# How a minibinder sits on MazF, side chain by side chain

The starting design is a 73-residue minibinder that lays its second helix, its third helix and the loop between them against the bacterial toxin MazF.

Target sequence: MSNSIPKRGEVWLVDLGYVAKVRPCLVISIPIEDDDRAVVTLVAHTTRPRDSRFEVNIEVRFLRPGVFDAQNLVTVPDVKLIKRLGVLTAEQLAQVEESVRFWLGLE

Starting binder: SNREAVEALKAVVRYLRRLAKRLEPRDAENALETAADFQHLAEVQEGGMLPPTDQLFTVADAADIKRRFSRGV

Modelled complex:
């Protein structure tokens, strides 16, 4: 099974809630192990940027032009992940992670 | 087939656009943004550069996605 556990840097379509809210999201959590809760922490993508200092412009062919919003950091049950769309480069992942650390006040 | 999967994704787009007409403005915006994402993915998959096999949408994927949207209505 080629995509059984979500890995950091992967972008997935994720069911984020009620009506019609399915968004591409970047996985930033490490893979769970058997004793862990079955959750994944994600950064959502939006095509409606607000020029926030916490928004990161990432261009990949499987996403429409837009940004990853480091302030839109969510943890969901892994069953909410629908389909893997692709993988960011290490450099692209590092950009988003830097913004998340900045938002959360981590060093 | 790839063509069937692409058409199934486009059918999901049409469903979302119809659903948006029945939604509150904020939810409608979300539905339309989601529809645009699926349209883009359908076009990428239809085009000349095929994604890796595990990233291709199948007819079953499209059906599952549509089912997820129908549960909320």
């Amino acid at each position: 099974m080629s995509n059984s556990i979500p890995k950091r840097g992967e972008v997935w379509l994720v069911d984020l809630g009620y009506v019609a809210k399915v968004r591409p999201c970047l996985v930033i959590s490490i893979p769970i192990e058997d004793d862990d809760r079955a959750v994944v922490t994600l950064v959502a993508h939006t095509t409606r940027p607000r020029d926030s200092r916490f928004e990161v412009n990432i261009e990949v062919r499987f996403l429409r032009p837009g940004v990853f919003d480091a302030q839109n950091l969510v943890t969901v049950p892994d069953v909410k992940l629908i389909k893997r769309l692709g993988v960011l480069t290490a450099e692209q992942l590092a950009q988003v992670e830097e913004s998340v650390r900045f938002w959360l006040g981590l060093e | 087939s790839n063509r069937e999967a692409v058409e199934a994704l486009k059918a999901v787009v049409r469903y979302l656009r119809r659903l948006a007409k029945r939604l509150e403005p904020r939810d409608a915006e979300n539905a339309l943004e989601t529809a645009a994402d699926f349209q883009h993915l359908a076009e990428v998959q239809e085009g000349g550069m095929l994604p890796p096999t595990d990233q291709l949408f199948t007819v079953a994927d499209a059906a599952d996605i549509k089912r997820r949207f129908s549960r909320g209505v």

Helix 2 runs past the target's R23 and its R61–R64 loop. The connecting loop follows the target strand carrying K83 to L85, and helix 3 reaches target D15, A20, V22 and I82. All structures and outcomes here are computed rather than measured, so real binding may differ.

## The connecting loop

Binder Q55 rests against target L85. Would Q55E be worth keeping? Not especially: predicted binding barely changes. The glutamate stays on L85 and adds a salt bridge to target R84, perhaps too exposed to water to be worth much.

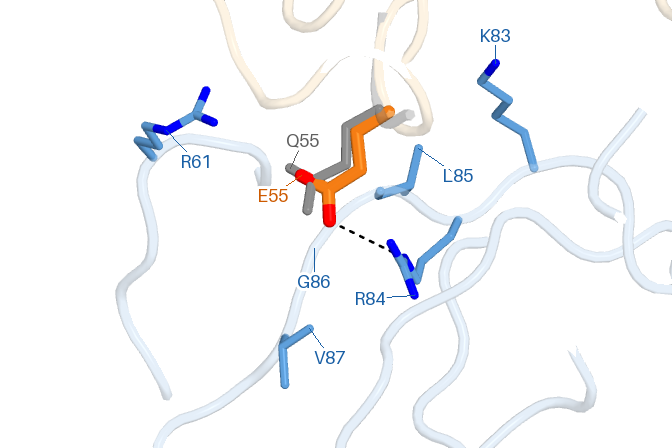
Q55E near target R84 and L85, with the old side chain gray, the new one orange and target residues blue. These views use one predicted model apiece and draw its polar contacts as dashes; only those that persist from model to model count as bonds in the text.

Which way does binding move with Q55D, a shorter acid in place of that glutamine on target L85? Neither way, in the prediction. Aspartate also touches L85 and pairs with target R84, suggesting that charge here matters little.

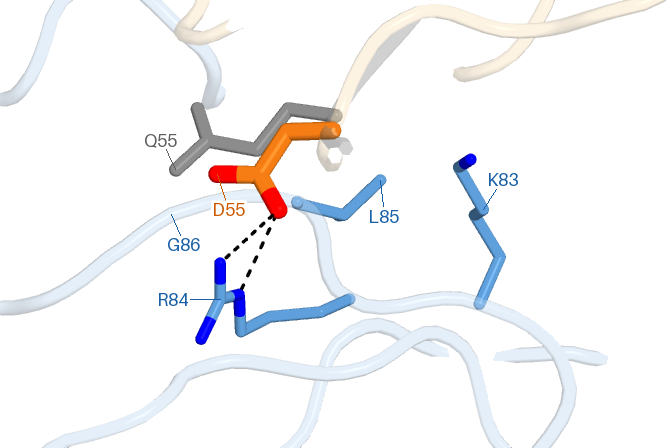
Q55D beside target R84 and L85.

Binder F57 nestles among target L13, K83 and L85. Does F57Y weaken the interaction? Yes, predicted binding falls sharply. Tyrosine keeps those neighbors, although binder L41 loses target F62. The added hydroxyl may be costly to bury in this greasy patch.

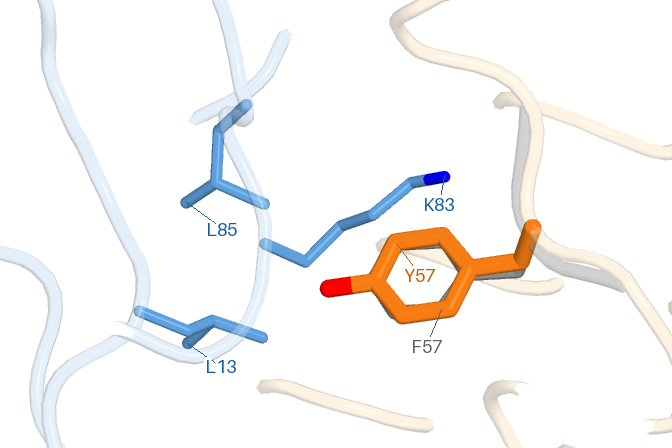
F57Y among target L13, K83 and L85.

## Along the helices

In helix 2, E33 forms a salt bridge with target R23 and hydrogen-bonds to target T47. Does E33G enhance affinity? No, computed affinity is comparable. The side-chain contacts vanish, and a backbone hydrogen bond to target R64 may partly compensate.

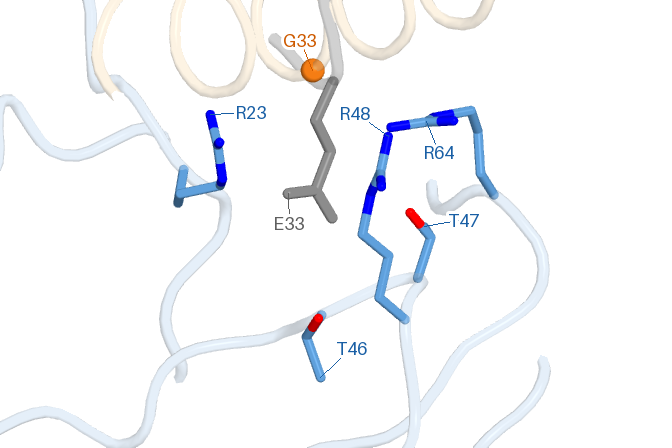
E33G with target R23, T47 and R64.

In helix 3, F69 leans on target A20 and V22. Is F69W likely to strengthen binding? No, it is predicted to weaken it. Tryptophan reaches the same residues, so its larger ring probably adds bulk that the site accommodates poorly.

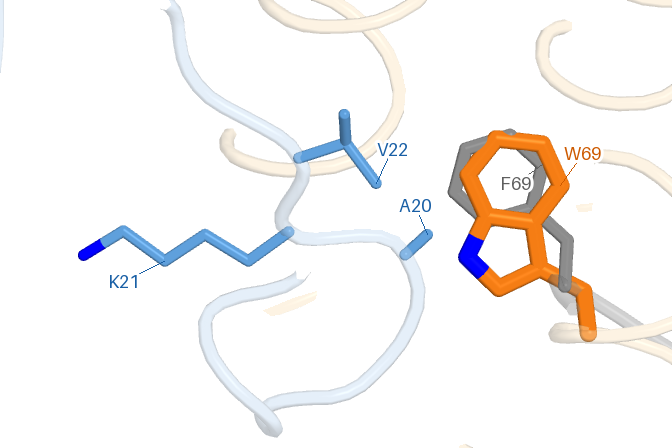
F69W against target A20 and V22.

V44, in helix 2, only grazes target R61. Will V44L let the binder engage more strongly? Yes, modelled binding improves, and this mutant becomes the working design, the base for further substitutions. Leucine settles against R61, probably thanks to its longer reach. Elsewhere, binder E33 and R68 fit more closely against target T47 and D15 respectively, while binder I65 leaves target I82.

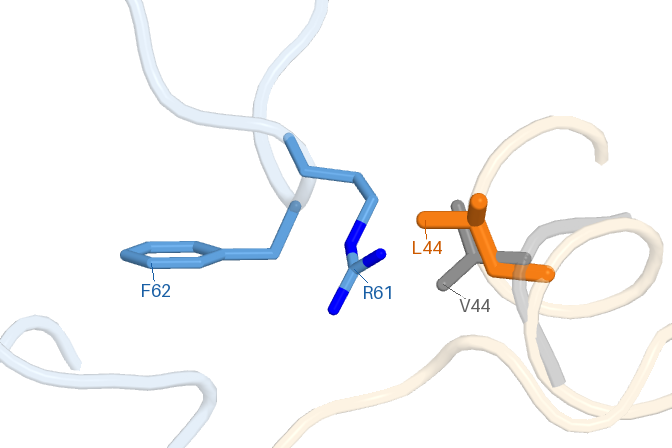
V44L beside target R61 and F62.

Binder E33 now pairs with target R23 and R48 and hydrogen-bonds to target T46 and T47. Would E33Q be worth adopting? No, predicted binding declines. Glutamine still hydrogen-bonds but cannot form salt bridges, and binder D37 loses its own bridge to R23. Since glycine is tolerated in the starting design, the charge seems to matter once this fuller network forms.

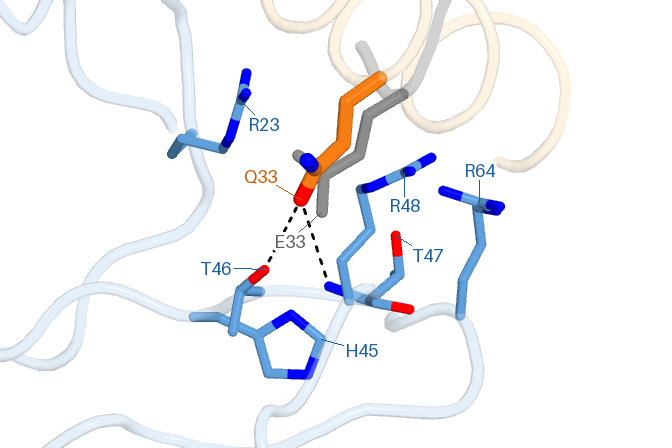
E33Q among target R23, T46, T47 and R48.

D61, in helix 3, makes a salt bridge with target K83. In which direction does D61W move binding? Steeply downward, according to the prediction. Tryptophan still touches K83 but cannot balance its charge, and helix 2 loses some contacts. Both the missing charge and the added bulk could contribute.

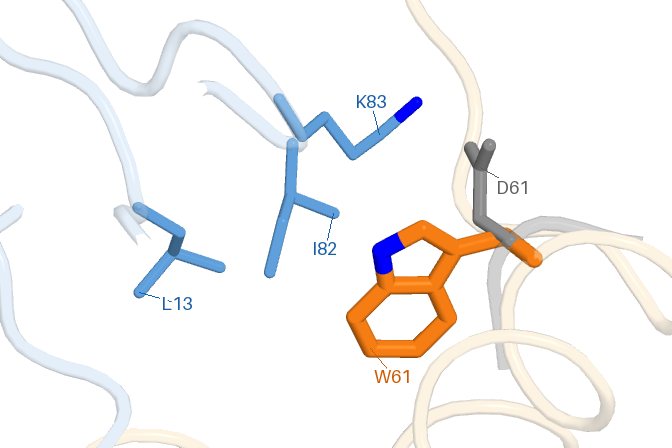
D61W near target L13, I82 and K83.

## The loop and its flanking helices

Does F57N, which removes the binder's ring from target L13, K83 and L85, weaken the interaction? Yes, the expected loss is large. Asparagine merely brushes K83, and is probably too small and polar to cover the leucines.

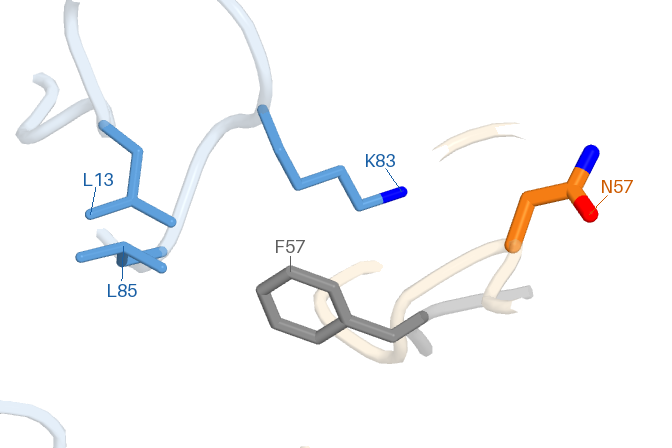
F57N facing target L13, K83 and L85.

The binder's loop residue M49 lies against target R61 and hydrogen-bonds to it through the backbone. Does M49G show higher affinity than the working design? No, predicted affinity is similar. Glycine hardly reaches R61, so this contact appears dispensable.

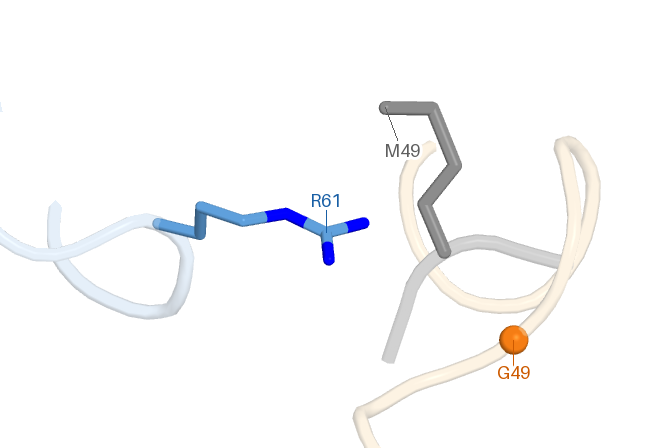
M49G next to target R61.

R68, in helix 3, pairs with target D15 and touches target I82. Is R68I likely to strengthen binding? No, it is predicted to be neutral. Isoleucine stays against both, while binder R71 takes up a salt bridge to D15, possibly covering the loss.

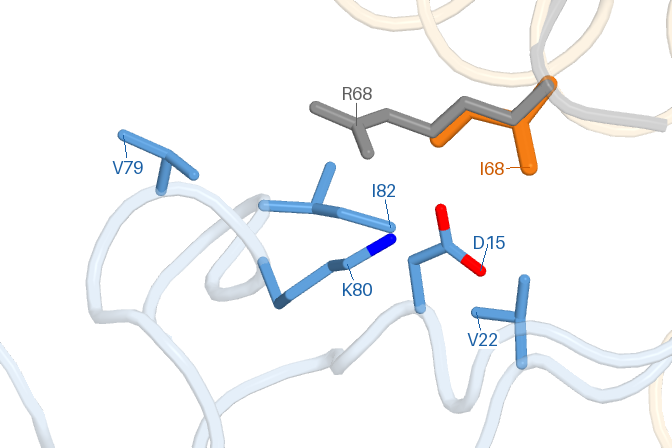
R68I with target D15 and I82.

Binder F57 still sits on target L13, K83 and L85. With V44L in place, will F57Y engage the target more strongly? No, far less strongly in the model. This time tyrosine loses L85, again consistent with a hydroxyl that fits the patch poorly.

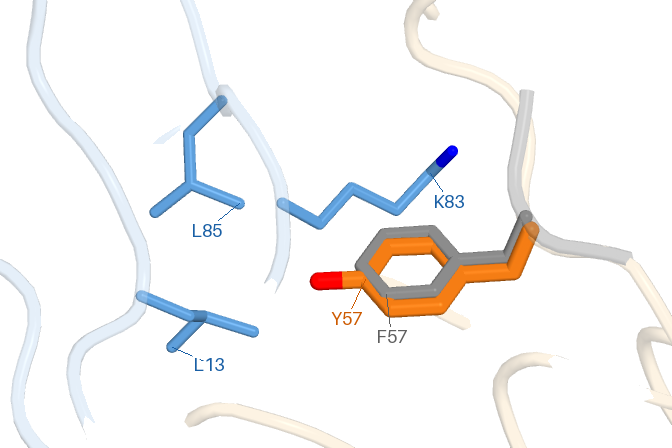
F57Y shown with target L13, K83 and L85.

Binder E33 spans target R23, T46, T47 and R48. Would the shorter E33D be worth keeping? No, computed binding drops. Aspartate retains the R48 bridge and gains a backbone hydrogen bond to target R64, but loses R23 and the threonines. In this background, the network apparently needs reach as well as charge.

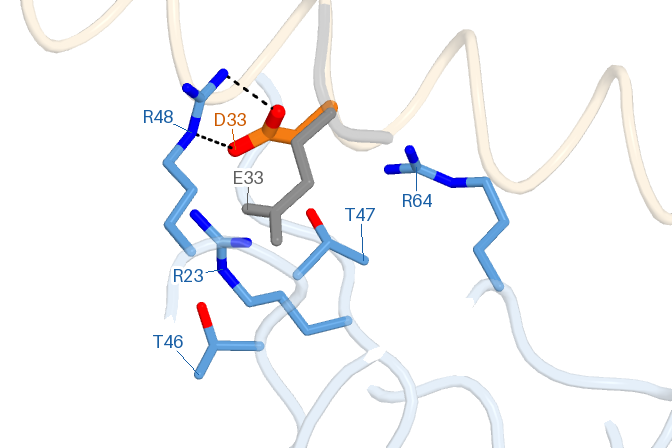
E33D near target R23, T47, R48 and R64.

Which way does binding go when F69V shrinks the binder side chain resting on target A20 and V22? Upward, in the prediction, so F69V joins V44L in the working design. Valine keeps both contacts, and binder R68 gains a hydrogen bond to the backbone of target V79. Taken with the tryptophan result, this suggests that less bulk lets helix 3 seat better.

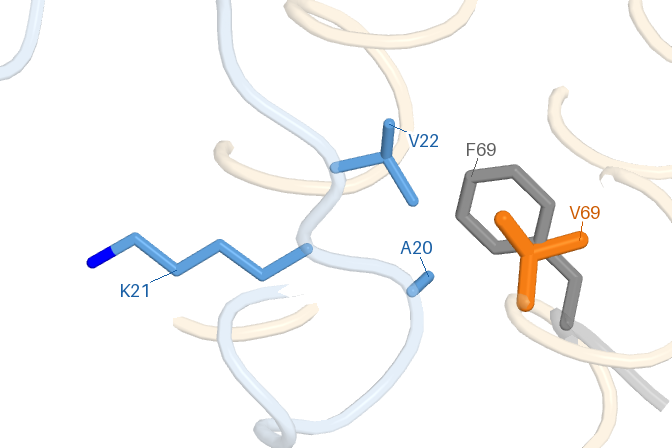
F69V against target A20 and V22.

Binder L56 hydrogen-bonds to target K83 through its backbone. Does L56P weaken the interaction? No, modelled binding is essentially unaffected. Proline preserves that bond, so the side chain seems secondary at this loop position.

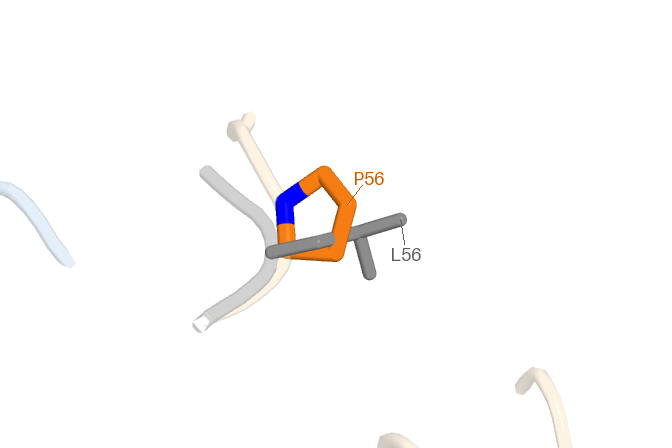
L56P, with no target residue close enough to be drawn.

D37, in helix 2, forms salt bridges with target R23 and R64. Does D37S enhance affinity? No, expected affinity is comparable. Serine only skims target P24 and R64, but binder N30 and T34 pick up hydrogen bonds to R23, which may offset the lost bridges.

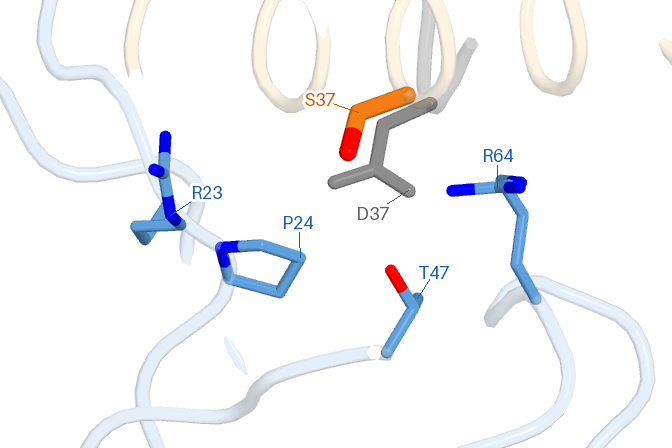
D37S among target R23, P24 and R64.

In the connecting loop, D54 pairs with target R84. Is D54A likely to strengthen binding? Yes, predicted binding improves, and the working design takes on D54A. Alanine tucks against target L85, while binder P51 meets target F62. Binder T53 now touches target V87 and makes a backbone hydrogen bond to R84. Giving up the salt bridge seems to let the loop lie more snugly.

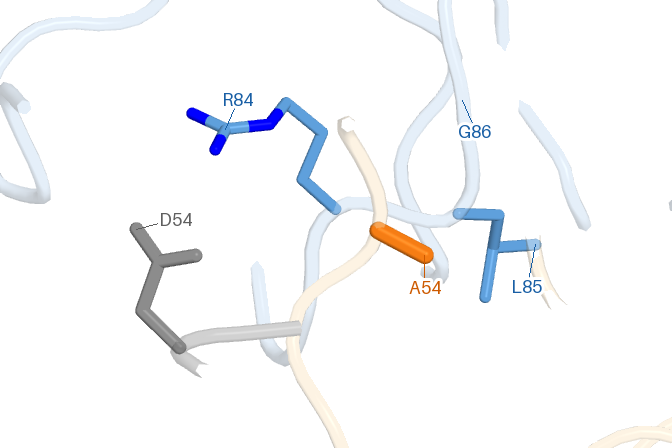
D54A near target R84, L85 and G86, with the old binder laid onto the new pose.

## Facing the target's loops

H40, in helix 2, hydrogen-bonds to the backbone of target R61 and lies on target L63 and R64. Will H40F grip more strongly? No, about as strongly in the model. Phenylalanine gives up the hydrogen bond and adds contact with target F62, plausibly an even trade.

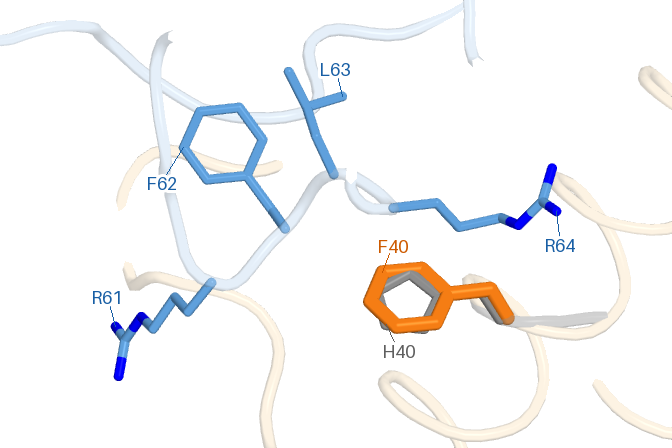
H40F alongside target R61, F62, L63 and R64.

L23, in the binder loop before helix 2, touches target V19. Would L23S be worth adopting? Not especially, as predicted binding hardly moves. Serine makes no lasting contact with the target, which suggests the leucine contributes little.

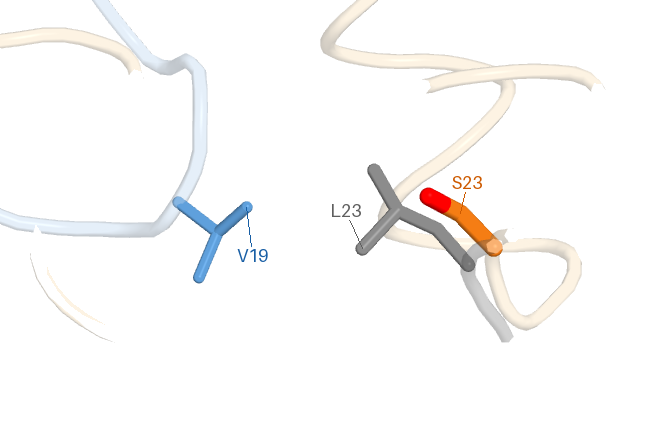
L23S beside target V19.

## What the MazF surface wants

The best design of the series is V44L/D54A/F69V. Its predicted binding is far better than that of the starting design, and its interface is modelled with confidence.

Final binder: SNREAVEALKAVVRYLRRLAKRLEPRDAENALETAADFQHLAELQEGGMLPPTAQLFTVADAADIKRRVSRGV

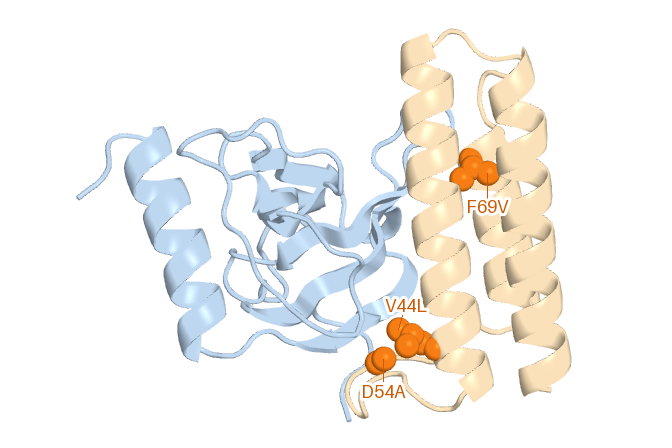
The final complex, with MazF pale blue, the binder pale orange and the V44L/D54A/F69V side chains as orange spheres.

The predictions favor keeping binder F57 on the target's L13/K83/L85 patch and binder D61 paired with target K83. Tyrosine or asparagine at 57 and tryptophan at 61 are the substitutions most worth avoiding. With binder L44 present, they also favor glutamate at 33 over glutamine or aspartate, probably because it has both the charge and the length to link target R23, T46, T47 and R48.

The predicted gains come from nonpolar side chains of suitable size. These are leucine at binder position 44, which ends up against target F62, alanine at 54 against target L85, and valine rather than an aromatic ring at 69 against target A20 and V22.

Binder positions 23, 37, 40, 49, 55, 56 and 68 tolerate the substitutions tried. Although this face of MazF is rich in arginine and lysine, the predictions do not reward every salt bridge: adding one at binder position 55 changes little, and at 54 they prefer a close nonpolar fit.